Researcher: The target is the ribosomal processing cysteine protease Prp from Eubacteriales: MTKITYTEGGVIFSGHADNPIVCHAISAISQMVANYVADNNWGSVLLADGYLEIRDVNEKYCGNDLFKAMSKALEDIEEEYPGNVKIEYR

The starting nanobody, numbered sequentially, is: QVQLQESGGGLVQAGGSLRLSCTASGRTSRLPQNGWFRQAPGKEREFVATVVKDGDRTDYADSVKGRFTISRDNAKNTVYLQMNSLKPEDTAVYYCAANHYPYVKLPEDFDYWGQGTQVTVSS

Predicted complex (target, then binder):
């Protein structure tokens, strides 16, 4: 199971989905957003094995069109593959 | 496309209470955050309260903390703002808002807005 945890100023992706299609879909979305954030200095990215965290996003960028598009896509994956993805709010 | 409709505003004496309601219609799925904002004449629209998910996470402006409570009823697609111990300084048009991303507080980050409901608190 991949956990997606929304936080104030960021989002955390942790764990592994059993279904490789789900794993790759989440990786593509999360890495695209993380790279965009890092490339534009909107916030910080922490990457480790089975763990990606986007954090300290300036409030003027947090919740913009990029983050909204990410959130909608992740909710669609959760709906299609229940039990492979869990979305939490910390 | 989402429509938000506020109700429950009115005139109340200082120290009184009002409960605002915000009913959502249209394509309401995947709106993890609702909020209330207010705008007094000649002032900028200001954050009042937010709720994320099914009421698990709330936040309030310092000026209303301890007096106002935000809540959601998902079965009715309705968000409430219970306003207690009202002060003349709370006089404003109150707007409900909804958003596709959690934990935002800036007005420009909210995707959908109601038309507003007037709250007037007399001394």
């Amino acid at each position: 199971m991949t956990k997606i945890t929304y936080t104030e100023g960021g989002v955390i992706f942790s764990g592994h989905a059993d279904n490789p299609i789900v794993c790759h879909a989440i990786s593509a979305i999360s890495q695209m957003v993380a790279n965009y954030v890092a490339d534009n200095n909107w916030g910080s990215v922490l990457l480790a094995d089975g763990y990606l965290e986007i954090r300290d996003v300036n409030e003027k960028y947090c919740g913009n069109d990029l983050f909204k598009a990410m959130s909608k896509a992740l909710e669609d994956i959760e709906e299609e593959y229940p039990g492979n993805v869990k979305i939490e709010y910390r | 496309q989402v429509q938000l409709q506020e109700s429950g505003g009115g005139l109340v004496q200082a120290g009184g209470s009002l409960r605002l309601s915000c009913t959502a219609s249209g394509r309401t799925s995947r709106l993890p955050q609702n909020g209330w904002f207010r705008q007094a004449p000649g002032k900028e629209r200001e954050f009042v309260a937010t709720v994320v998910k099914d009421g698990d996470r709330t936040d309030y402006a310092d000026s209303v903390k301890g007096r106002f409570t935000i809540s959601r009823d998902n079965a009715k697609n309705t968000v409430y703002l219970q306003m207690n111990s009202l002060k003349p300084e709370d006089t404003a048009v109150y707007y409900c808002a909804a958003n596709h991303y959690p934990y935002v507080k800036l007005p420009e980050d909210f995707d959908y807005w109601g038309q507003g409901t007037q709250v007037t608190v007399s001394s």

All structures and substitution effects here are computed predictions rather than measurements.

What happens with binder substitutions Arg30 to Asn, Arg57 to Tyr and Tyr103 to Leu?

Modeller: They are predicted to be tolerated, and the starting design remains the incumbent. In CDR1, Asn30 lets go of target Glu75. In CDR2, Tyr57 still touches target Arg90 and adds a hydrogen bond to Glu8. In CDR3, Leu103 keeps target Tyr6 and Thr7 but loses Glu8 and a hydrogen bond to Arg90's backbone. Gains and losses may cancel.

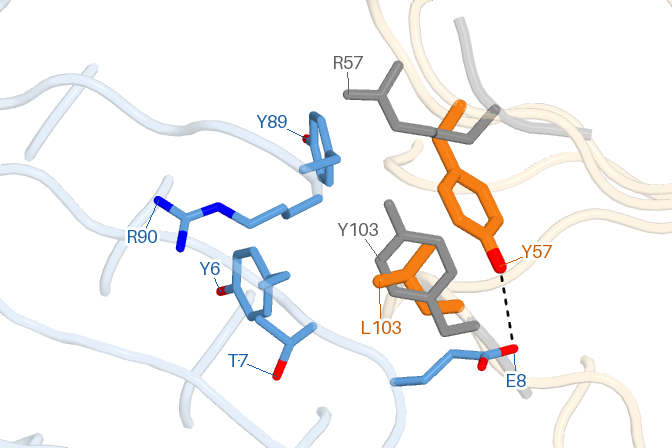
Tyr103 to Leu and Arg57 to Tyr near target Tyr6, Glu8 and Arg90, with old side chains gray, new ones orange and target residues blue. These views use one predicted model apiece and draw its polar contacts as dashes; the text follows the consensus of the predictions, so the two can differ.

Researcher: And Tyr101 to Phe, in CDR3?

Modeller: That is predicted to weaken binding greatly. Tyr101 rests against target Tyr6, Gly63, Phe67 and Ser71. Phenylalanine keeps both aromatic neighbours and reaches Cys62, but leaves Gly63 and Ser71. The hydroxyl may help seat the ring, although no hydrogen bond from it is evident.

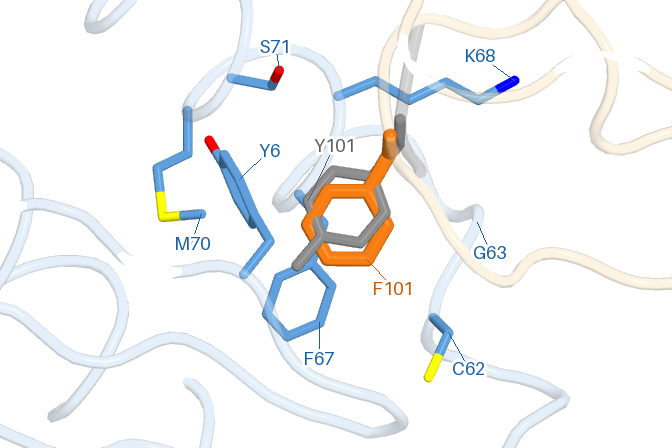
Tyr101 to Phe among target Tyr6, Phe67 and Ser71.

Researcher: What about Val52 to Leu, Asp59 to Glu and Pro102 to Asn together?

Modeller: The combination is predicted to be severely damaging. Originally, Val52 touches target Tyr89, Pro102 touches Tyr6 and Tyr89, and Asp59 sits near the similarly charged Glu8. The variant cannot be placed reliably on the target, so its contacts cannot single out a cause.

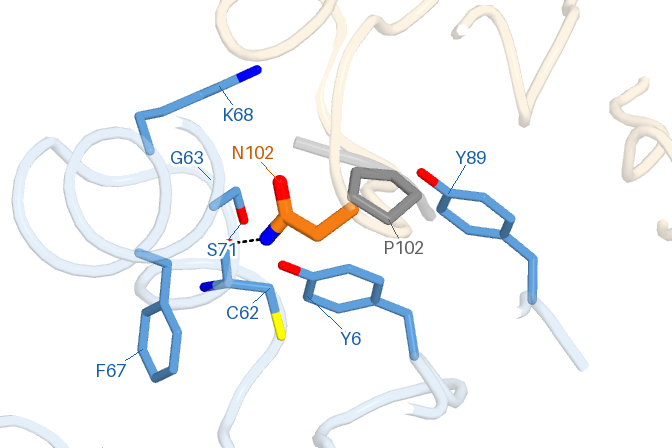
Pro102 to Asn near target Tyr6 and Tyr89.

Researcher: How does Pro102 to Ile fare alone?

Modeller: Predicted binding is far weaker. Isoleucine still meets target Tyr6 and Tyr89, while binder His100 slips off target Lys68. The contacts explain little, but proline restricts backbone geometry and may hold CDR3 in shape.

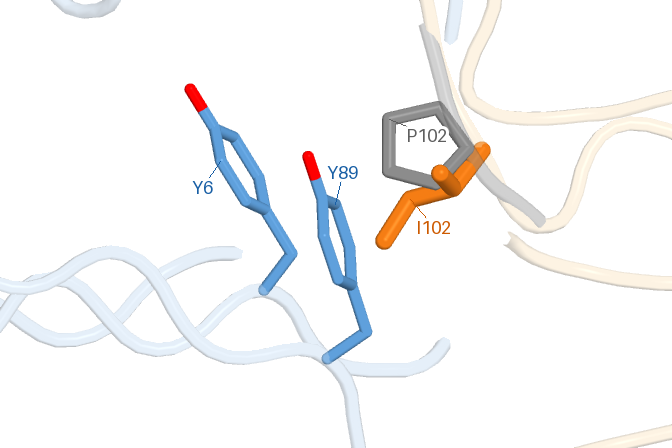
Pro102 to Ile beside target Tyr6 and Tyr89.

Researcher: And Pro102 to Ser?

Modeller: This too is predicted to weaken binding sharply. Serine touches target Tyr89 but not Tyr6, and binder His100 loses its backbone hydrogen bond to target Ser71. Since neither a hydrophobic nor a small polar residue replaces proline, its ring probably matters.

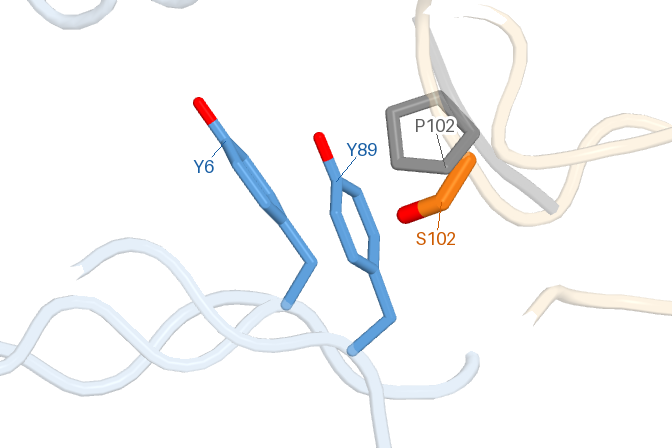
Pro102 to Ser with target Tyr6 and Tyr89.

Researcher: What does Val52 to Ser do in CDR2?

Modeller: It is predicted to be neutral, so the incumbent stays. Serine contacts target Tyr89 as valine does, and binder Asp54 joins it there. This spot apparently does not require a hydrophobic side chain.

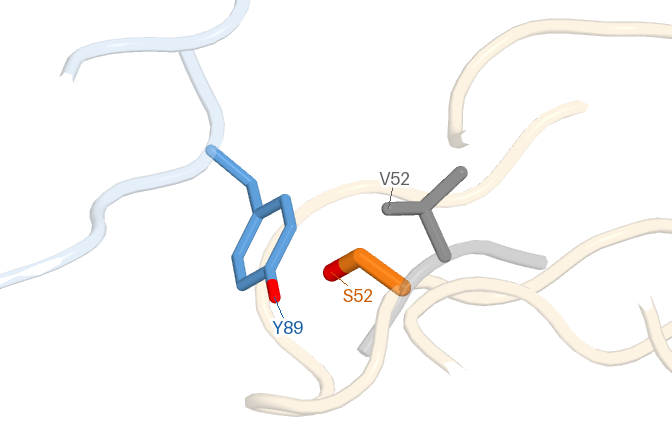
Val52 to Ser against target Tyr89.

Researcher: Suppose Arg30 to Ser, His100 to Met and Tyr101 to Phe are combined?

Modeller: Together they are predicted to be highly damaging. Ser30 only grazes target Glu75. Met100 retains target Lys72 and the backbone bond to Ser71, but loses Lys68. Phe101 again leaves target Gly63 and Ser71; it is costly alone, so the other substitutions are hard to judge.

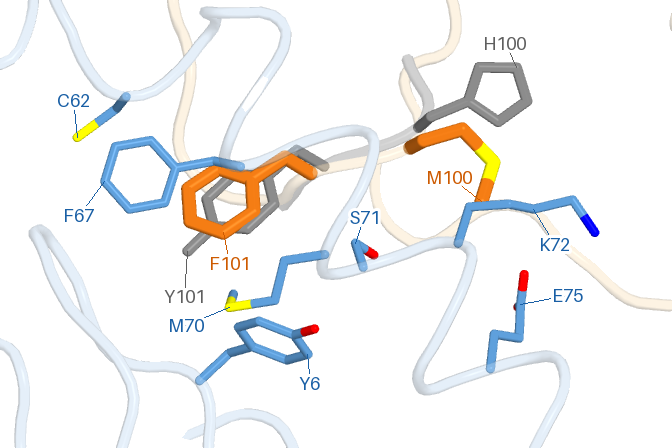
Tyr101 to Phe and His100 to Met near target Phe67, Ser71 and Lys72.

Researcher: What about Tyr101 to Ile?

Modeller: It is predicted to weaken binding, though less than phenylalanine alone. Isoleucine contacts target Phe67 and Lys68, abandoning Tyr6, Gly63 and Ser71. Both replacements lose Ser71, suggesting that tyrosine's reach matters, but the contacts do not explain why isoleucine costs less.

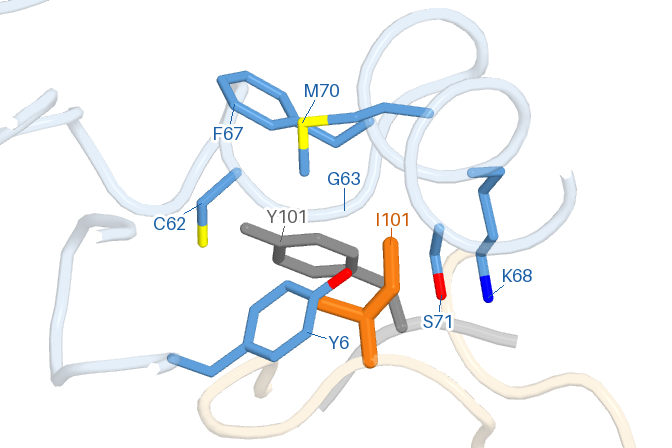
Tyr101 to Ile near target Tyr6, Phe67 and Lys68.

Researcher: And Asn99 to Tyr, in CDR3?

Modeller: A large weakening is predicted. Asparagine hydrogen-bonds to target Lys68, whereas tyrosine lies against it and bonds to Gly63's backbone. Binder Asp109 also loses its backbone bond to Lys68, and Leu106 leaves target Glu59. The bulky ring may displace the surrounding loop.

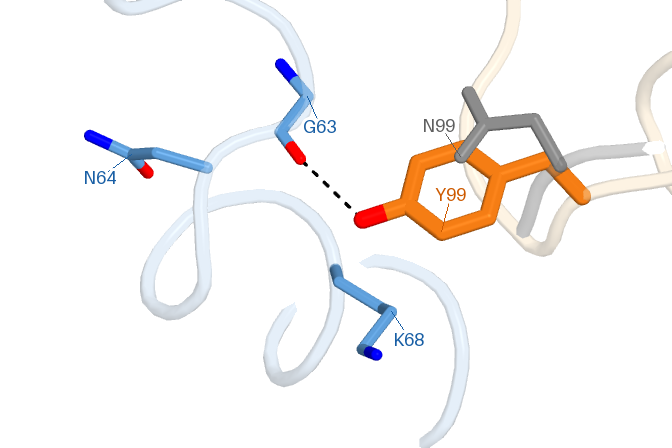
Asn99 to Tyr beside target Gly63 and Lys68.

Researcher: How about His100 to Ile, Tyr101 to Asn and Tyr103 to Phe?

Modeller: That set is predicted to be very damaging. Ile100 loses the backbone bond to target Ser71. Asn101 trades tyrosine's packing for a hydrogen bond to target Cys62's backbone, while Phe103 moves from Arg90 toward Cys62 and Phe67. The loop seems to settle differently, with no substitution separable as the cause.

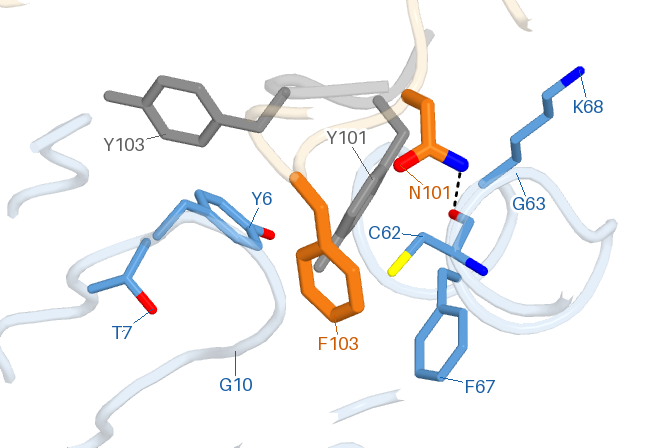
Tyr103 to Phe and Tyr101 to Asn near target Tyr6, Cys62 and Phe67.

Researcher: What of Tyr101 to Phe with Val104 to Ala and Leu106 to Phe?

Modeller: They are predicted to weaken binding. Phe101 keeps target Gly63 this time but still lacks Ser71. Ala104, like valine, only brushes the target, and Phe106 contacts target Glu59 as leucine does. The loss is milder than with Phe101 alone, for reasons these contacts leave unclear.

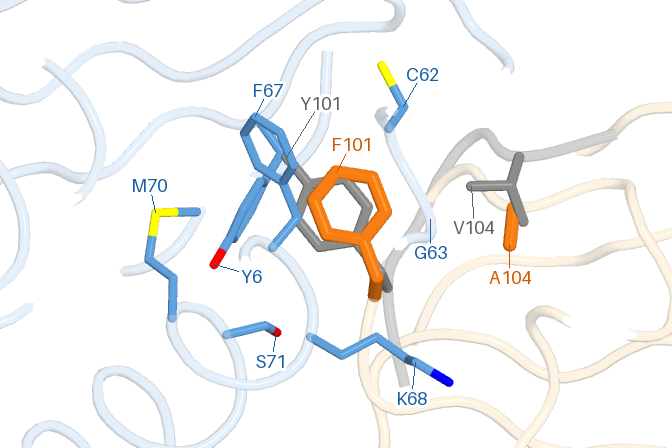
Tyr101 to Phe and Val104 to Ala near target Cys62, Gly63 and Phe67.

Researcher: And Asp111 to Glu, in CDR3?

Modeller: Weaker binding is predicted. Aspartate lies against target Lys68 and forms a salt bridge with it. The longer glutamate pairs with target Lys72 instead, and binder His100 loses Lys68 too. Where the charge sits evidently counts.

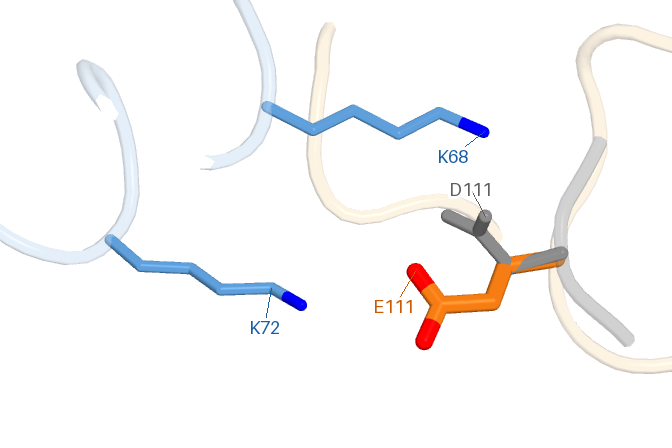
Asp111 to Glu with target Lys68 and Lys72.

Researcher: What does Leu106 to Arg do?

Modeller: It is predicted to strengthen binding, and this variant becomes the incumbent. Leucine touches only target Glu59; arginine also reaches Lys60 and hydrogen-bonds to its backbone. A long, positive side chain plausibly suits the acidic Glu59, though no salt bridge appears.

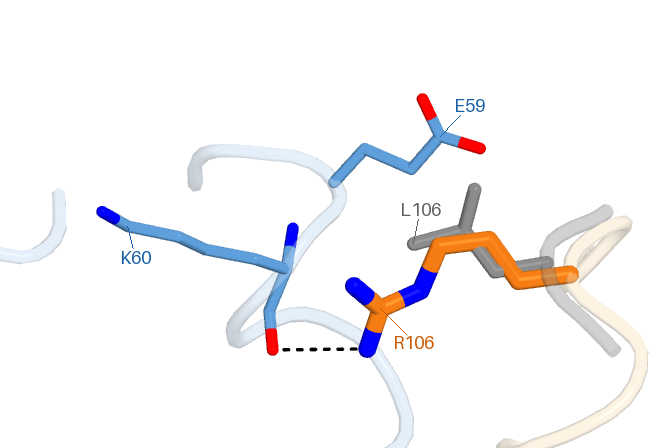
Leu106 to Arg beside target Glu59 and Lys60.

Researcher: And from there, Arg106 to Glu?

Modeller: The reversal of charge is predicted to be damaging. Glutamate makes no lasting target contact, giving up Glu59 and Lys60, and binder Tyr101 loses target Ser71. Repulsion from Glu59 is a reasonable explanation.

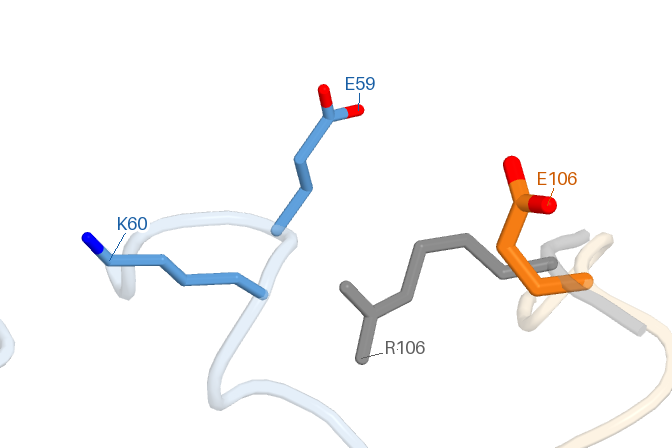
Arg106 to Glu near target Glu59 and Lys60.

Researcher: What if Arg30 to His and Arg57 to Phe accompany Arg106 to Glu?

Modeller: Predicted binding weakens substantially. His30 replaces the incumbent's salt bridge to target Asp76 with a hydrogen bond. Phe57 leaves target Arg90, and Glu106 sits near the negative Glu59. The loss exceeds that of Glu106 alone, so one or both added substitutions probably contribute.

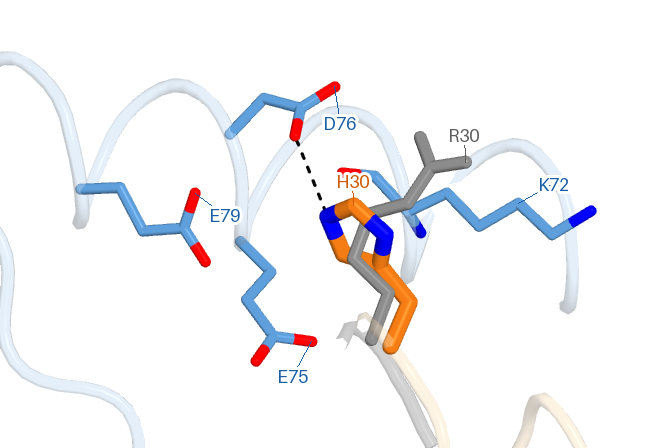
Arg30 to His near target Lys72, Glu75 and Asp76.

Researcher: How does Asp111 to Thr compare?

Modeller: It is predicted to weaken binding. Threonine hydrogen-bonds to target Lys68 but cannot form aspartate's salt bridge. Taken with the glutamate variant, this suggests that both charge and length matter.

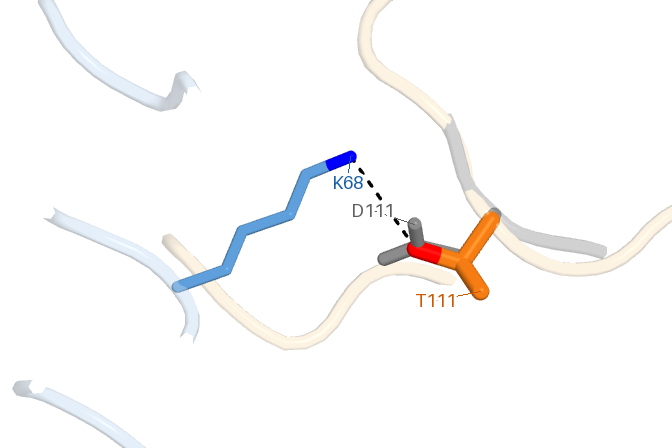
Asp111 to Thr beside target Lys68.

Researcher: And Val52 to Tyr?

Modeller: That is predicted to be damaging. Tyrosine still contacts target Tyr89, but binder Arg30 leaves target Lys72 and Arg106 loses its bond to Lys60's backbone. With serine tolerated here, the larger ring may be nudging the binder out of position.

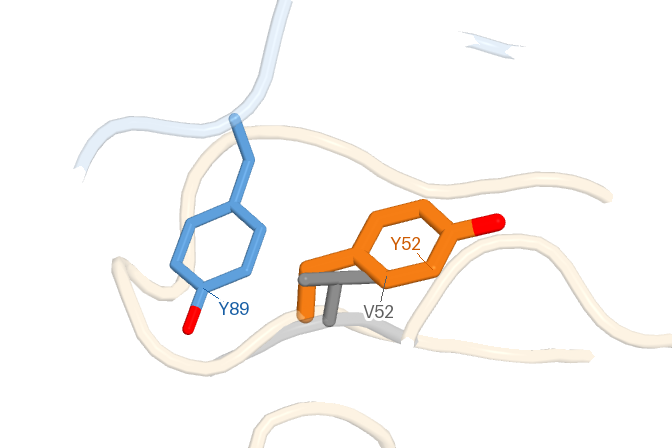
Val52 to Tyr against target Tyr89.

Researcher: What about Pro32 to Leu, Asp54 to Asn and Phe110 to Trp?

Modeller: They are predicted to be advantageous, and all pass into the new incumbent. In CDR1, Leu32 exchanges proline's contact with target Tyr89 for Tyr6 and Glu75. Asn54 settles against Tyr89, where aspartate has no stable contact. Trp110 stays clear of the target, which phenylalanine only skims. Binder Arg27 gains a salt bridge to target Asp76, although Arg106 loses its backbone bond to Lys60. No single substitution can take the credit.

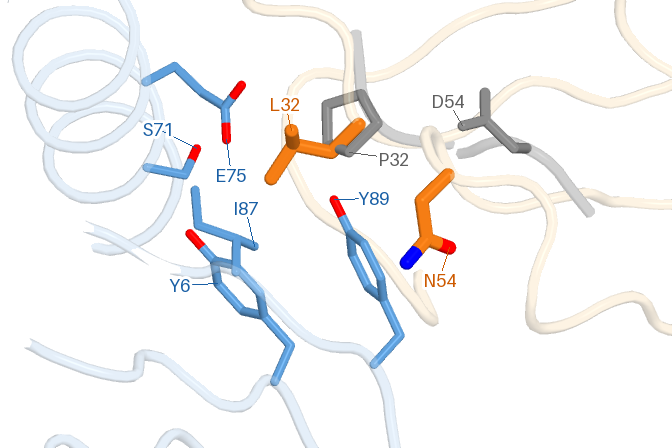
Pro32 to Leu and Asp54 to Asn near target Tyr6, Glu75 and Tyr89.

Researcher: And Val104 to Leu, in CDR3?

Modeller: Stronger binding is predicted, making this the incumbent. Valine scarcely reaches target Gly63, while leucine fits against both Cys62 and Gly63, probably covering more of that helical surface. Binder Tyr101 exchanges target Gly63 for Met70, and Lys105 gains a backbone hydrogen bond to target Glu59, though Asn99 loses its bond to Lys68.

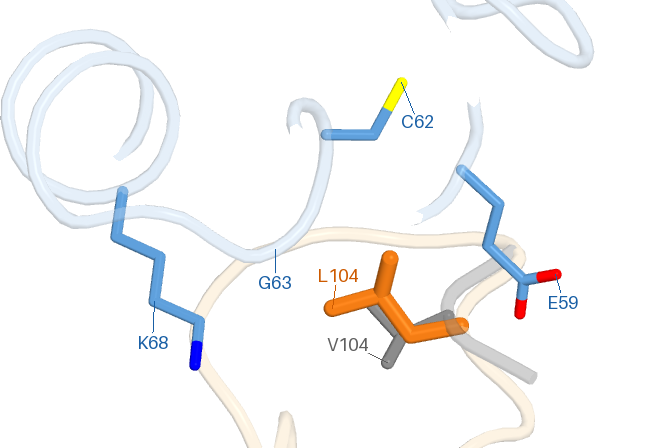
Val104 to Leu beside target Cys62 and Gly63.

Researcher: Which design comes out best overall?

Modeller: This incumbent, carrying Pro32 to Leu, Asp54 to Asn, Val104 to Leu, Leu106 to Arg and Phe110 to Trp. It is predicted to bind far more strongly than the start, with a confidently modelled interface: QVQLQESGGGLVQAGGSLRLSCTASGRTSRLLQNGWFRQAPGKEREFVATVVKNGDRTDYADSVKGRFTISRDNAKNTVYLQMNSLKPEDTAVYYCAANHYPYLKRPEDWDYWGQGTQVTVSS

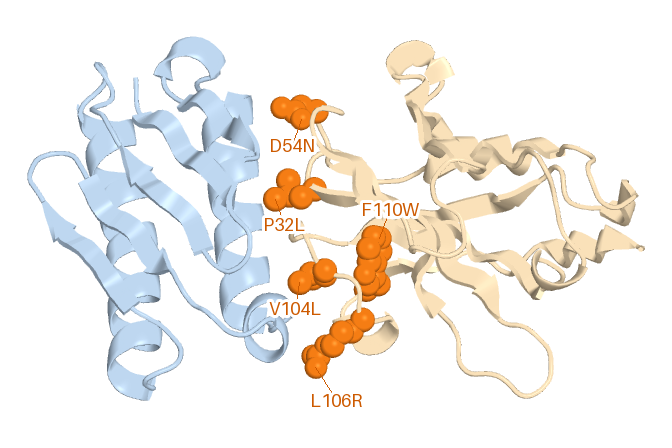
The whole final complex, with the target pale blue, the binder pale orange and side chains differing from the start as orange spheres.

Researcher: What does this target want from a binder?

Modeller: The predictions favor a preserved CDR3 core: Tyr101 against target Tyr6, Phe67 and Ser71, and Pro102 against target Tyr6 and Tyr89. Binder His100 and Tyr103 flank them, though neither is tested alone. Target Lys68 is best met by the short, negative Asp111. Nearby, leucine at binder position 104 suits target Cys62 and Gly63, and arginine at 106 suits Glu59 and Lys60.

Outside CDR3, binder Arg27, Arg30 and Lys53 pair with the target's acidic Glu75 and Asp76, while Leu32 and Asn54 add packing, although their individual value is untested. A small residue suffices at binder position 52. The predictions argue against replacing Tyr101 or Pro102, placing tyrosine at 52 or 99, lengthening or neutralizing Asp111, and putting a negative charge at 106.